# Tuning a nanobody against a ProQ/FinO family protein

A methionine on a helix offers a greasy foothold on our target, a ProQ/FinO family protein from Morganellaceae. Another helix presents lysine and arginine, and a loop offers backbone groups for hydrogen bonding.

Target sequence: MAKHWTIFNEPEAKPLMIGIKEVMIAEVKDKGLDIPESHIKQGLRSYISRKTYLKALTLGGNRFDMNGRPKGEITPQQQALAKQMLVEWAKKIAM

Starting nanobody: QLQLVESGGGLVQPGGSLRLSCEASGFTDGLDNVGWYRQAPGKQRELVAFIPFFGIPVYADSVKGRFTISRDNAKNTVYLQMNSLRPEDTAIYYCATDEDDPGLFSEEYAYWGKGTPVTVSS

Computed backbone of the complex, before any changes:
């Protein structure tokens, strides 16, 4: 996954577009890539579960496809939820 | 084909408890991120509790300390335990899921249940 789409190796996490899994699966089929659908799912879950990804959502702004192109935005509701989750994350560590 | 079915709603006195269930069918990899929402008559739907696939659940301020969201992945079910219920908790409660959503939750792309009514009245 990261060898084909370099966005996943970048030091700062980027918010991903809604529907990115389906777009990634479609590219794998279109280009005949040797990337199982299960690896796409697992890789996306790993990427979006990172604290750095959650922090990126709290900043708002654009979402990106797997090629780094802007595709949609983080809504104010999503931004607020990310902030709540980051606060809860910090509380659990402090306890 | 893909379905979420809420259950466990009903009529309860203030101070009482209810446990809502959200059972999923047709989801091949089970539930991912799940939210419980509620909508009272004449009001906008609001998030009550959210359980991400990874991470810590979050709650609306109005329900913190009274409601607990949990999941049983073996049964493909998410629960909302509601304690110390108040009349202002009266609403139709919906569960919703965004399978593999890379953002937290998009109401536009969510799968929604039909809802289960909860009435808290003396």
């Amino acid at each position: 996954m990261a060898k084909h789409w370099t966005i996943f190796n970048e030091p700062e996490a980027k918010p991903l577009m809604i529907g990115i899994k389906e777009v990634m699966i479609a590219e794998v089929k279109d280009k005949g890539l040797d990337i199982p659908e299960s690896h796409i799912k697992q890789g996306l879950r790993s990427y979006i579960s990172r604290k750095t990804y959650l922090k990126a959502l709290t900043l708002g702004g654009n979402r990106f496809d797997m090629n780094g192109r802007p595709k949609g935005e983080i809504t104010p509701q999503q931004q607020a939820l990310a902030k709540q989750m980051l606060v809860e994350w910090a509380k659990k560590i402090a306890m | 084909q893909l379905q979420l079915v809420e259950s466990g709603g009903g009529l309860v006195q203030p101070g009482g408890s209810l446990r809502l269930s959200c059972e999923a069918s047709g989801f091949t990899d089970g539930l991912d991120n799940v939210g419980w929402y509620r909508q009272a008559p004449g009001k906008q739907r609001e998030l009550v509790a959210f359980i991400p696939f990874f991470g810590i659940p979050v709650y609306a301020d109005s329900v913190k300390g009274r409601f607990t969201i949990s999941r049983d992945n073996a049964k493909n079910t998410v629960y909302l335990q509601m304690n110390s219920l108040r009349p202002e908790d009266t609403a139709i409660y919906y569960c919703a899921t965004d399978e593999d959503d890379p953002g937290l939750f998009s109401e536009e792309y969510a799968y929604w249940g039909k809802g289960t009514p909860v009435t808290v009245s003396s």

Every structure and outcome here is a model's prediction, and none has been checked by experiment. Numbering is sequential along each chain, with no antibody scheme. Each round mutates the baseline, the best binder so far. Residues belong to the binder unless marked as the target's.

## Round 1

Q: In CDR3, P102 rests against target L16 and I18 and makes a backbone hydrogen bond to target Y53. Does the P102→S variant lose affinity?

A: No, it is predicted to gain affinity and becomes the baseline. Serine gives up target I18, keeps the other contacts and adds a hydrogen bond to target R63, which may explain the gain. F53 and F54 also pick up target I48 and M85, respectively.

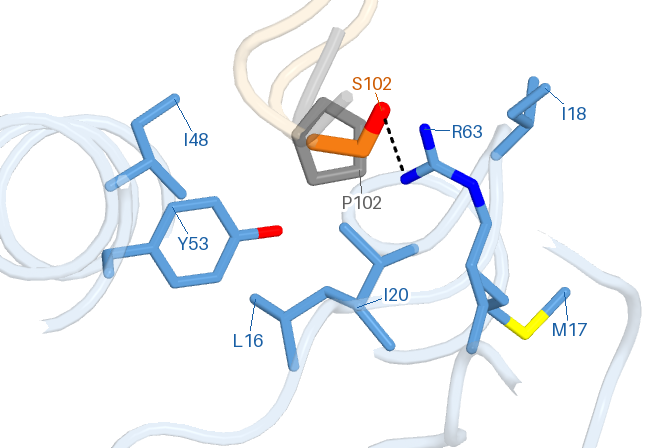
P102→S is shown with the old side chain gray, the new one orange, and target residues including L16, Y53 and R63 blue. In every panel, a dashed line is a polar contact in that particular model; a bond that most other predictions lack is treated as absent in the text.

## Round 2

Q: S106 in CDR3 lies against target I18. Should I expect S106→N to leave binding intact, or change it?

A: Leave it intact, the model predicts, so the baseline stands. Asparagine meets the same isoleucine, which seems to accept either small polar neighbour.

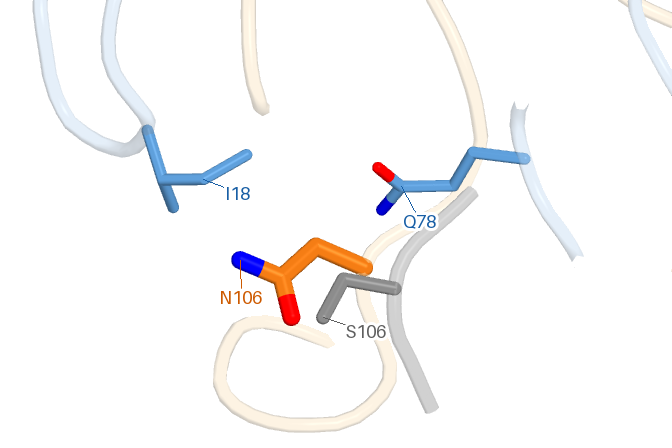
S106→N is shown with target I18 and Q78.

## Round 3

Q: F105 in CDR3 only grazes target Q78. Does F105→L make the association less stable?

A: No, predicted stability is about the same, and F105 stays. Leucine's contact is equally faint, suggesting that the aromatic ring contributes little.

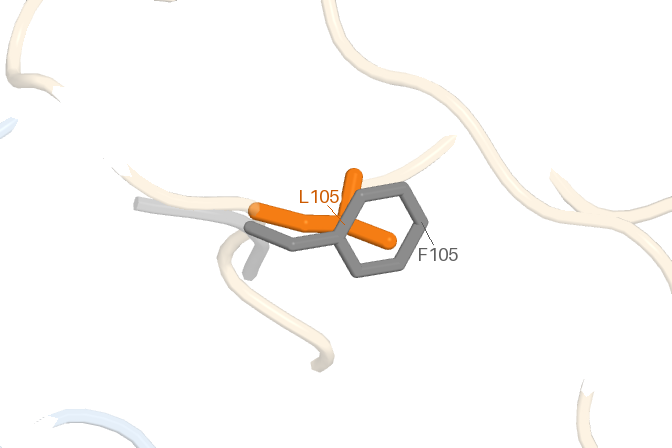
F105→L is shown with no target residue close enough to draw.

## Round 4

Q: Again F105 starts at the edge of target Q78. What is the predicted outcome of F105→P for complex formation?

A: Complex formation is predicted to be disfavoured, so F105 stays. Proline contacts target L81 and makes a backbone hydrogen bond to target Q78, but F50, F53 and F54 lose their respective contacts with target L81, I48 and M85. A stiffer CDR3 may unseat CDR2.

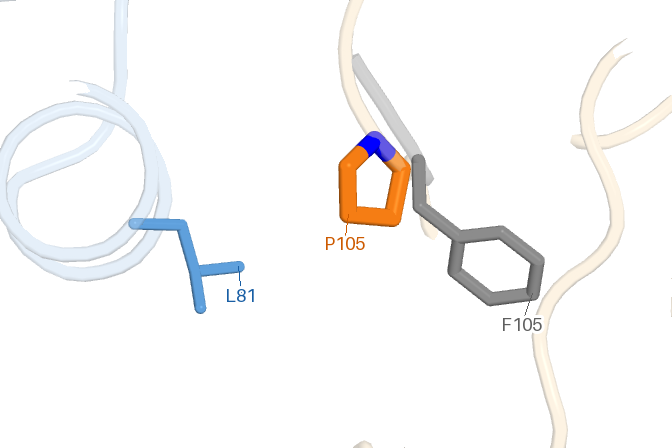
F105→P is shown beside target L81.

## Round 5

Q: I56 in CDR2 leans on target E88 and W89. In the model, does I56→V tighten or loosen the complex?

A: Neither; the modelled complex is about as tight, and I56 stays. The shorter valine keeps target E88 but misses target W89, a contact that appears dispensable here.

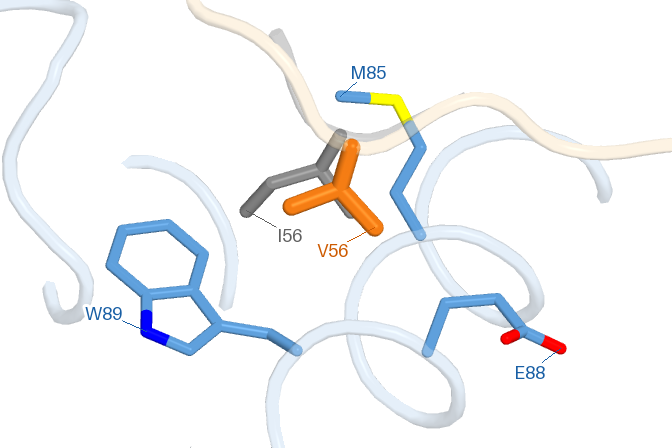
I56→V is shown with target M85, E88 and W89.

## Round 6

Q: F54 in CDR2 contacts target S49, M85 and W89. In CDR3, E99 brushes target K41, while S102 engages target L16, Y53 and R63. Is the joint effect of F54→G, E99→D and S102→P on affinity enhancing, neutral or detrimental?

A: Detrimental, by prediction, and none is kept. D99 forms salt bridges with target K21 and K41, but G54 has no lasting contact and P102 lacks the bond to target R63. Those losses probably outweigh the new charge pairs, though this round cannot separate them.

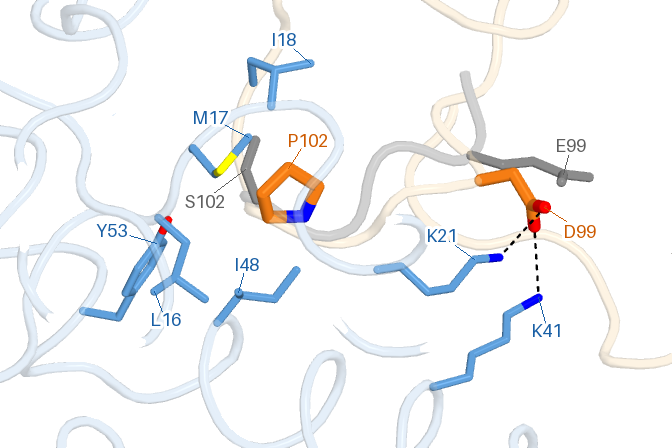
S102→P and E99→D are shown with target L16, I18, K21, K41 and Y53.

## Round 7

Q: P57 in CDR2 scarcely reaches target E88. Does the P57→K variant lose affinity?

A: No, predicted affinity is preserved, and the baseline stands. Lysine remains at the fringe of target E88 without forming a salt bridge: nearby opposite charges do not always pair.

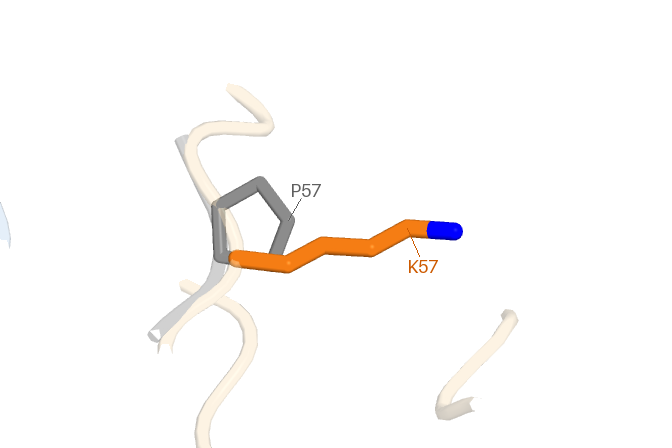
P57→K is shown with no target residue in drawing range.

## Round 8

Q: V58 in CDR2 sits against target Q84 and M85. Should I expect V58→Q to leave binding intact, or change it?

A: Expect a change for the worse, so V58 stays. The model cannot place this variant reliably, leaving its contacts unknown. A longer, polar side chain may suit the methionine surface poorly.

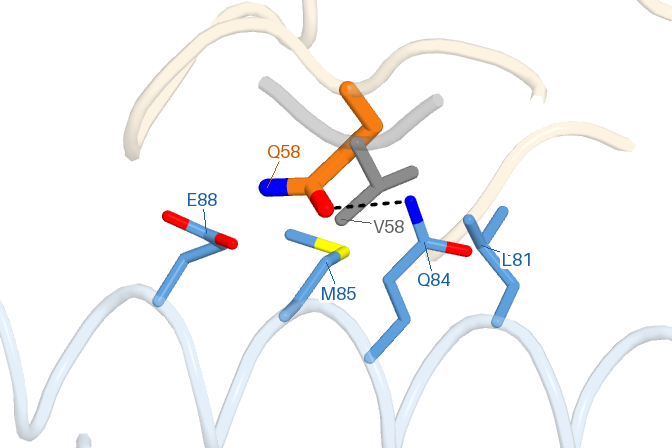
V58→Q is shown with target L81, Q84, M85 and E88.

## Round 9

Q: D32 in CDR1 forms salt bridges with target K41 and R45. In CDR3, D100 touches target I18 and hydrogen-bonds to the backbone of target G19, while D101 pairs with target K21 and K41 and touches target L44. Do D32→A, D100→L and D101→L together make the association less stable?

A: Yes, the modelled association is less stable, and the aspartates stay. A32 and L100 hold no steady contact, L101 merely rests against target K41 and L44, and S102 loses its bond to target R63. This basic patch probably favours acidic partners, but no single mutation can be blamed.

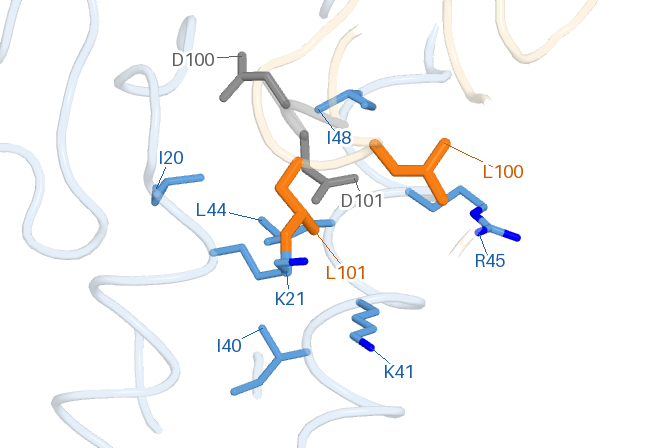
D100→L and D101→L are shown with target K21, K41, L44 and R45.

## Round 10

Q: E99 has only a glancing contact with target K41. What is the predicted outcome of E99→D alone for complex formation?

A: It is predicted to be essentially unaffected, and E99 stays. Aspartate is just as marginal, without the salt bridges of round 6. That setback therefore probably came from the other mutations.

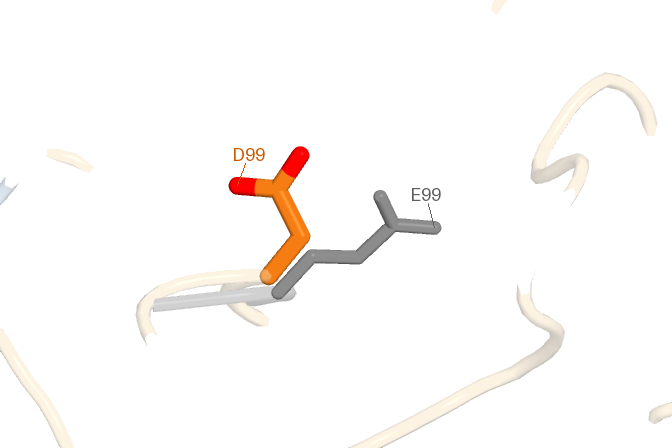
E99→D is shown with no target residue near enough to draw.

## Round 11

Q: Y109 in CDR3 rests on target I18. In the model, does Y109→N tighten or loosen the complex?

A: Neither; the prediction hardly moves, and Y109 stays. Asparagine only skims target I18, perhaps at little cost because D100 and S106 also cover it.

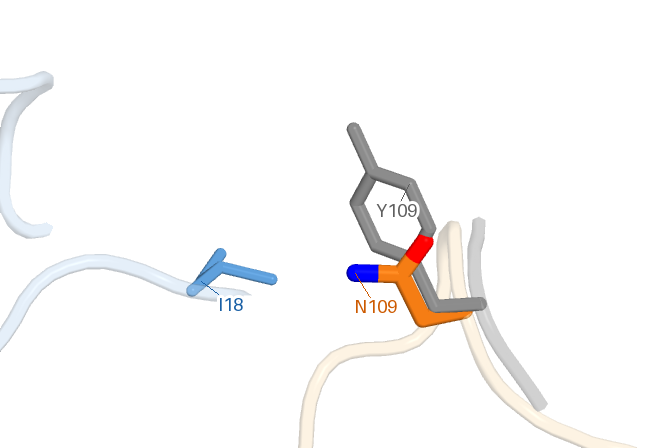
Y109→N is shown beside target I18.

## Round 12

Q: D29 in CDR1 grazes target K41, F54 contacts target S49, M85 and W89, and P57 brushes target E88. Is the joint effect of D29→Y, F54→Y and P57→R on affinity enhancing, neutral or detrimental?

A: Enhancing, in the model, and all three enter the baseline. Y29 lies against target K41, Y54 keeps target S49 and M85 but loses W89, and R57 stays peripheral. I56 also gains target M85. The added packing may help, but this round cannot assign the credit.

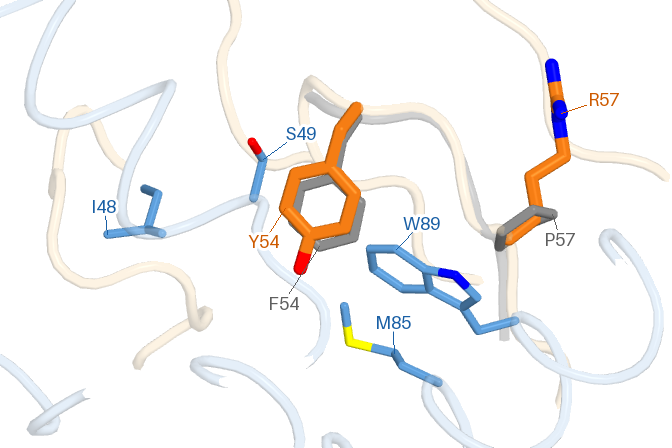
F54→Y and P57→R are shown with target I48, S49, M85 and W89.

## Round 13

Q: S102 touches target L16 and hydrogen-bonds to target Y53 and R63. Does the S102→N variant lose affinity?

A: Yes, predicted affinity is lost, so S102 stays. Asparagine keeps target L16 and Y53 but, like proline, misses target R63. D101 also loses its salt bridge to target K21. Serine's compact hydroxyl seems the better fit.

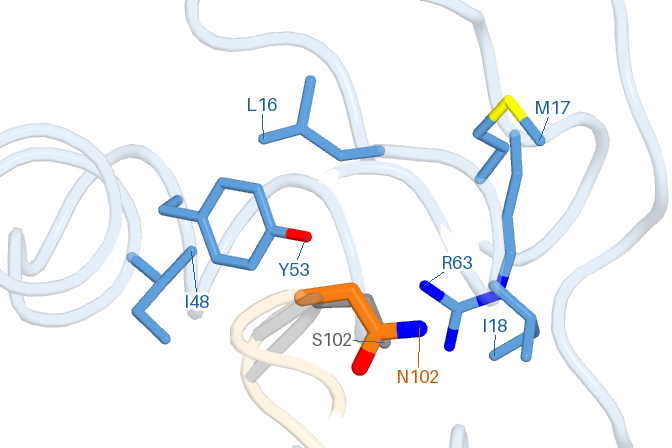
S102→N is shown with target L16, Y53 and R63.

## Round 14

Q: P52 in CDR2 presses on target M85. Should I expect P52→A to leave binding intact, or change it?

A: Expect a change for the better; A52 joins the baseline. Alanine hardly reaches target M85, but Y54 gains target W89. Removing the proline ring may let the loop settle more favourably.

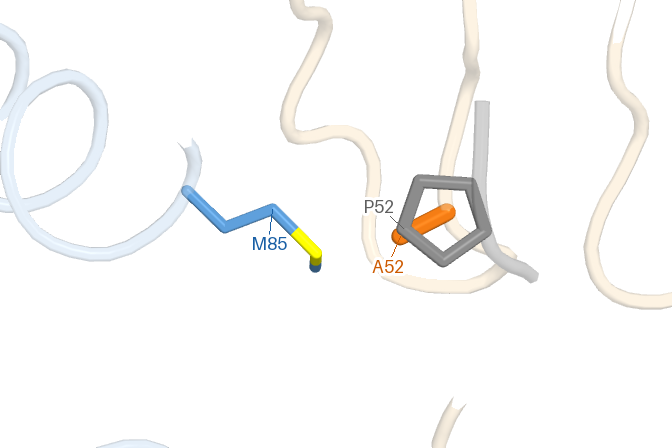
P52→A is shown beside target M85.

## Round 15

Q: G103 in CDR3 lightly touches target I48 and Y53. Does G103→F make the association less stable?

A: Yes, it is predicted to be less stable, and G103 stays. Phenylalanine contacts target I48, Y53, L57 and M85 and makes a backbone hydrogen bond to target R63, so the contacts do not explain the result. Crowding or backbone strain is possible.

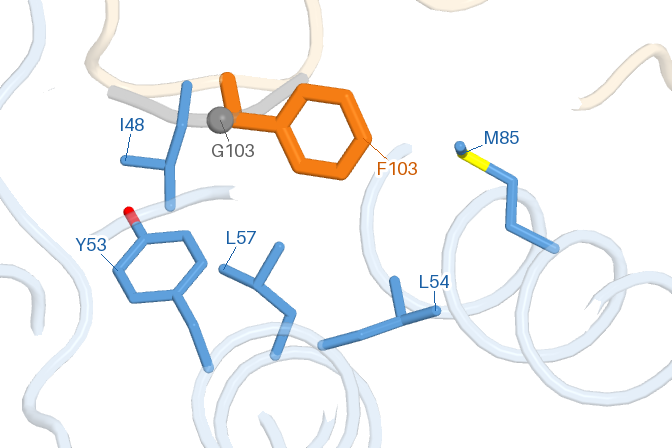
G103→F is shown with target I48, Y53, L57 and M85.

## Round 16

Q: Y54 nestles against target S49, M85 and W89. What is the predicted outcome of Y54→F for complex formation?

A: Complex formation is predicted to be disfavoured, so Y54 stays. Phenylalanine touches the same residues. This reversal isolates the tyrosine hydroxyl as useful in this baseline, although the contacts do not show why.

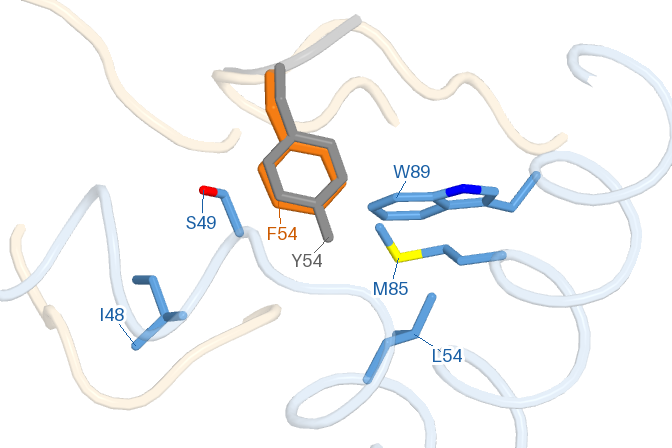
Y54→F is shown with target S49, M85 and W89.

## Round 17

Q: L104 in CDR3 sits among target L57, Q78, L81, A82 and M85. In the model, does L104→Y tighten or loosen the complex?

A: It loosens the modelled complex, and L104 stays. Tyrosine retains only target M85, probably because its larger, polar-tipped ring cannot fit this mostly hydrophobic pocket.

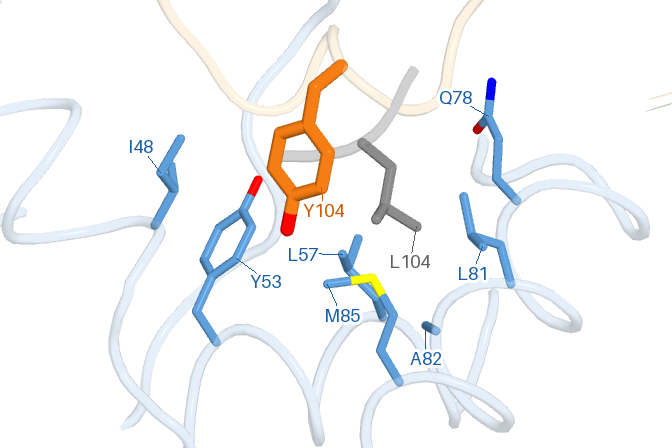
L104→Y is shown with target L57, Q78, L81, A82 and M85.

## Round 18

Q: R57 in CDR2 makes only slight contact with target E88. Is the effect of R57→A on affinity enhancing, neutral or detrimental?

A: Enhancing, as computed, and A57 joins the baseline. Alanine is equally peripheral, but Y29 gains target E37, S102 gains target I18, and L31 makes a backbone hydrogen bond to target R45. The benefit seems indirect, perhaps a small shift in how the binder sits.

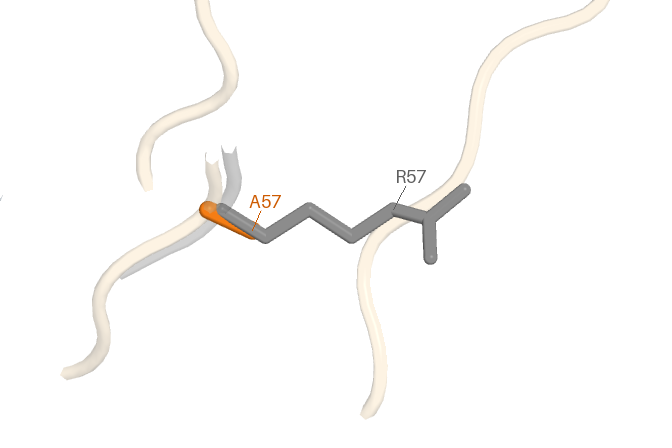
R57→A is shown with no target residue close enough to draw.

## Round 19

Q: F105 now makes a backbone hydrogen bond to target Q78. On this baseline, does the F105→L variant lose affinity?

A: No, predicted affinity is preserved, and F105 stays. Leucine only grazes target Q78 and L104 loses target A82, while framework L47 gains target L81. These changes may offset one another.

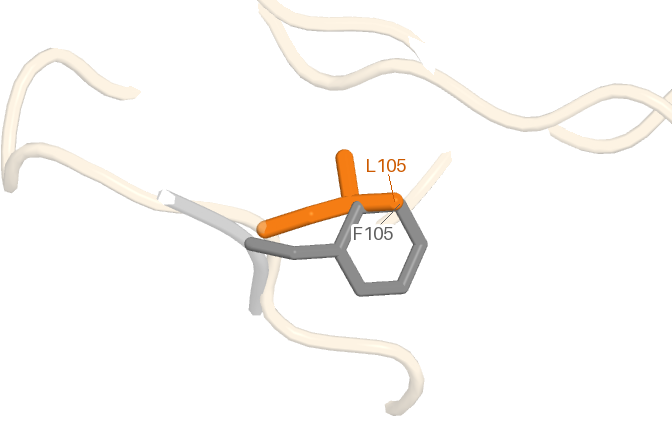
F105→L is shown with no target residue in drawing range.

## What this target wants

The best design is the baseline from round 18, which the model places far above the start. Its net mutations are D29→Y, P52→A, F54→Y, P57→A and P102→S.

Final nanobody: QLQLVESGGGLVQPGGSLRLSCEASGFTYGLDNVGWYRQAPGKQRELVAFIAFYGIAVYADSVKGRFTISRDNAKNTVYLQMNSLRPEDTAIYYCATDEDDSGLFSEEYAYWGKGTPVTVSS

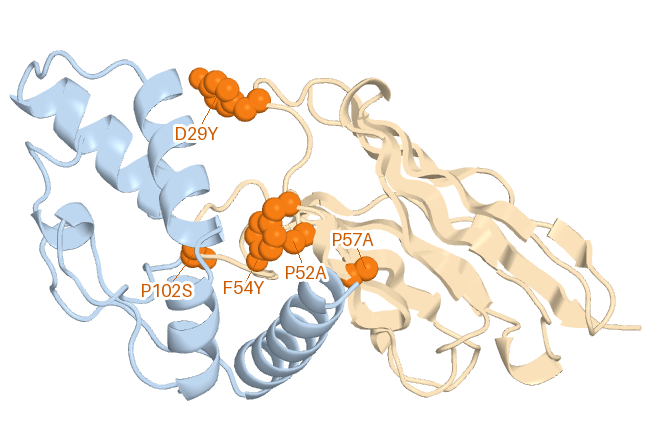
The whole final complex is shown with the target pale blue, the binder pale orange and the side chains that differ from the start as orange spheres.

Around target M85, the predictions favour hydrophobic cover from F50, Y54, I56, V58 and L104. They prefer tyrosine to phenylalanine at binder position 54, and leucine to tyrosine at 104. Alanine suits positions 52 and 57, apparently by helping other residues settle.

Opposite target K41 and R45 and the loop around target I18, they favour keeping D32, D100 and D101, which were tested only as a group. Y29 and F53 add aromatic packing along that basic helix, though neither was tested alone. Position 102 does best with serine, which can hydrogen-bond to target R63.

The predictions tolerate the single substitutions V56, D99, L105, N106 and N109. They argue against stripping out the aspartates, putting glutamine at 58, adding bulk at 103 or 104, or placing proline at 105, even where a mutation brings new contacts.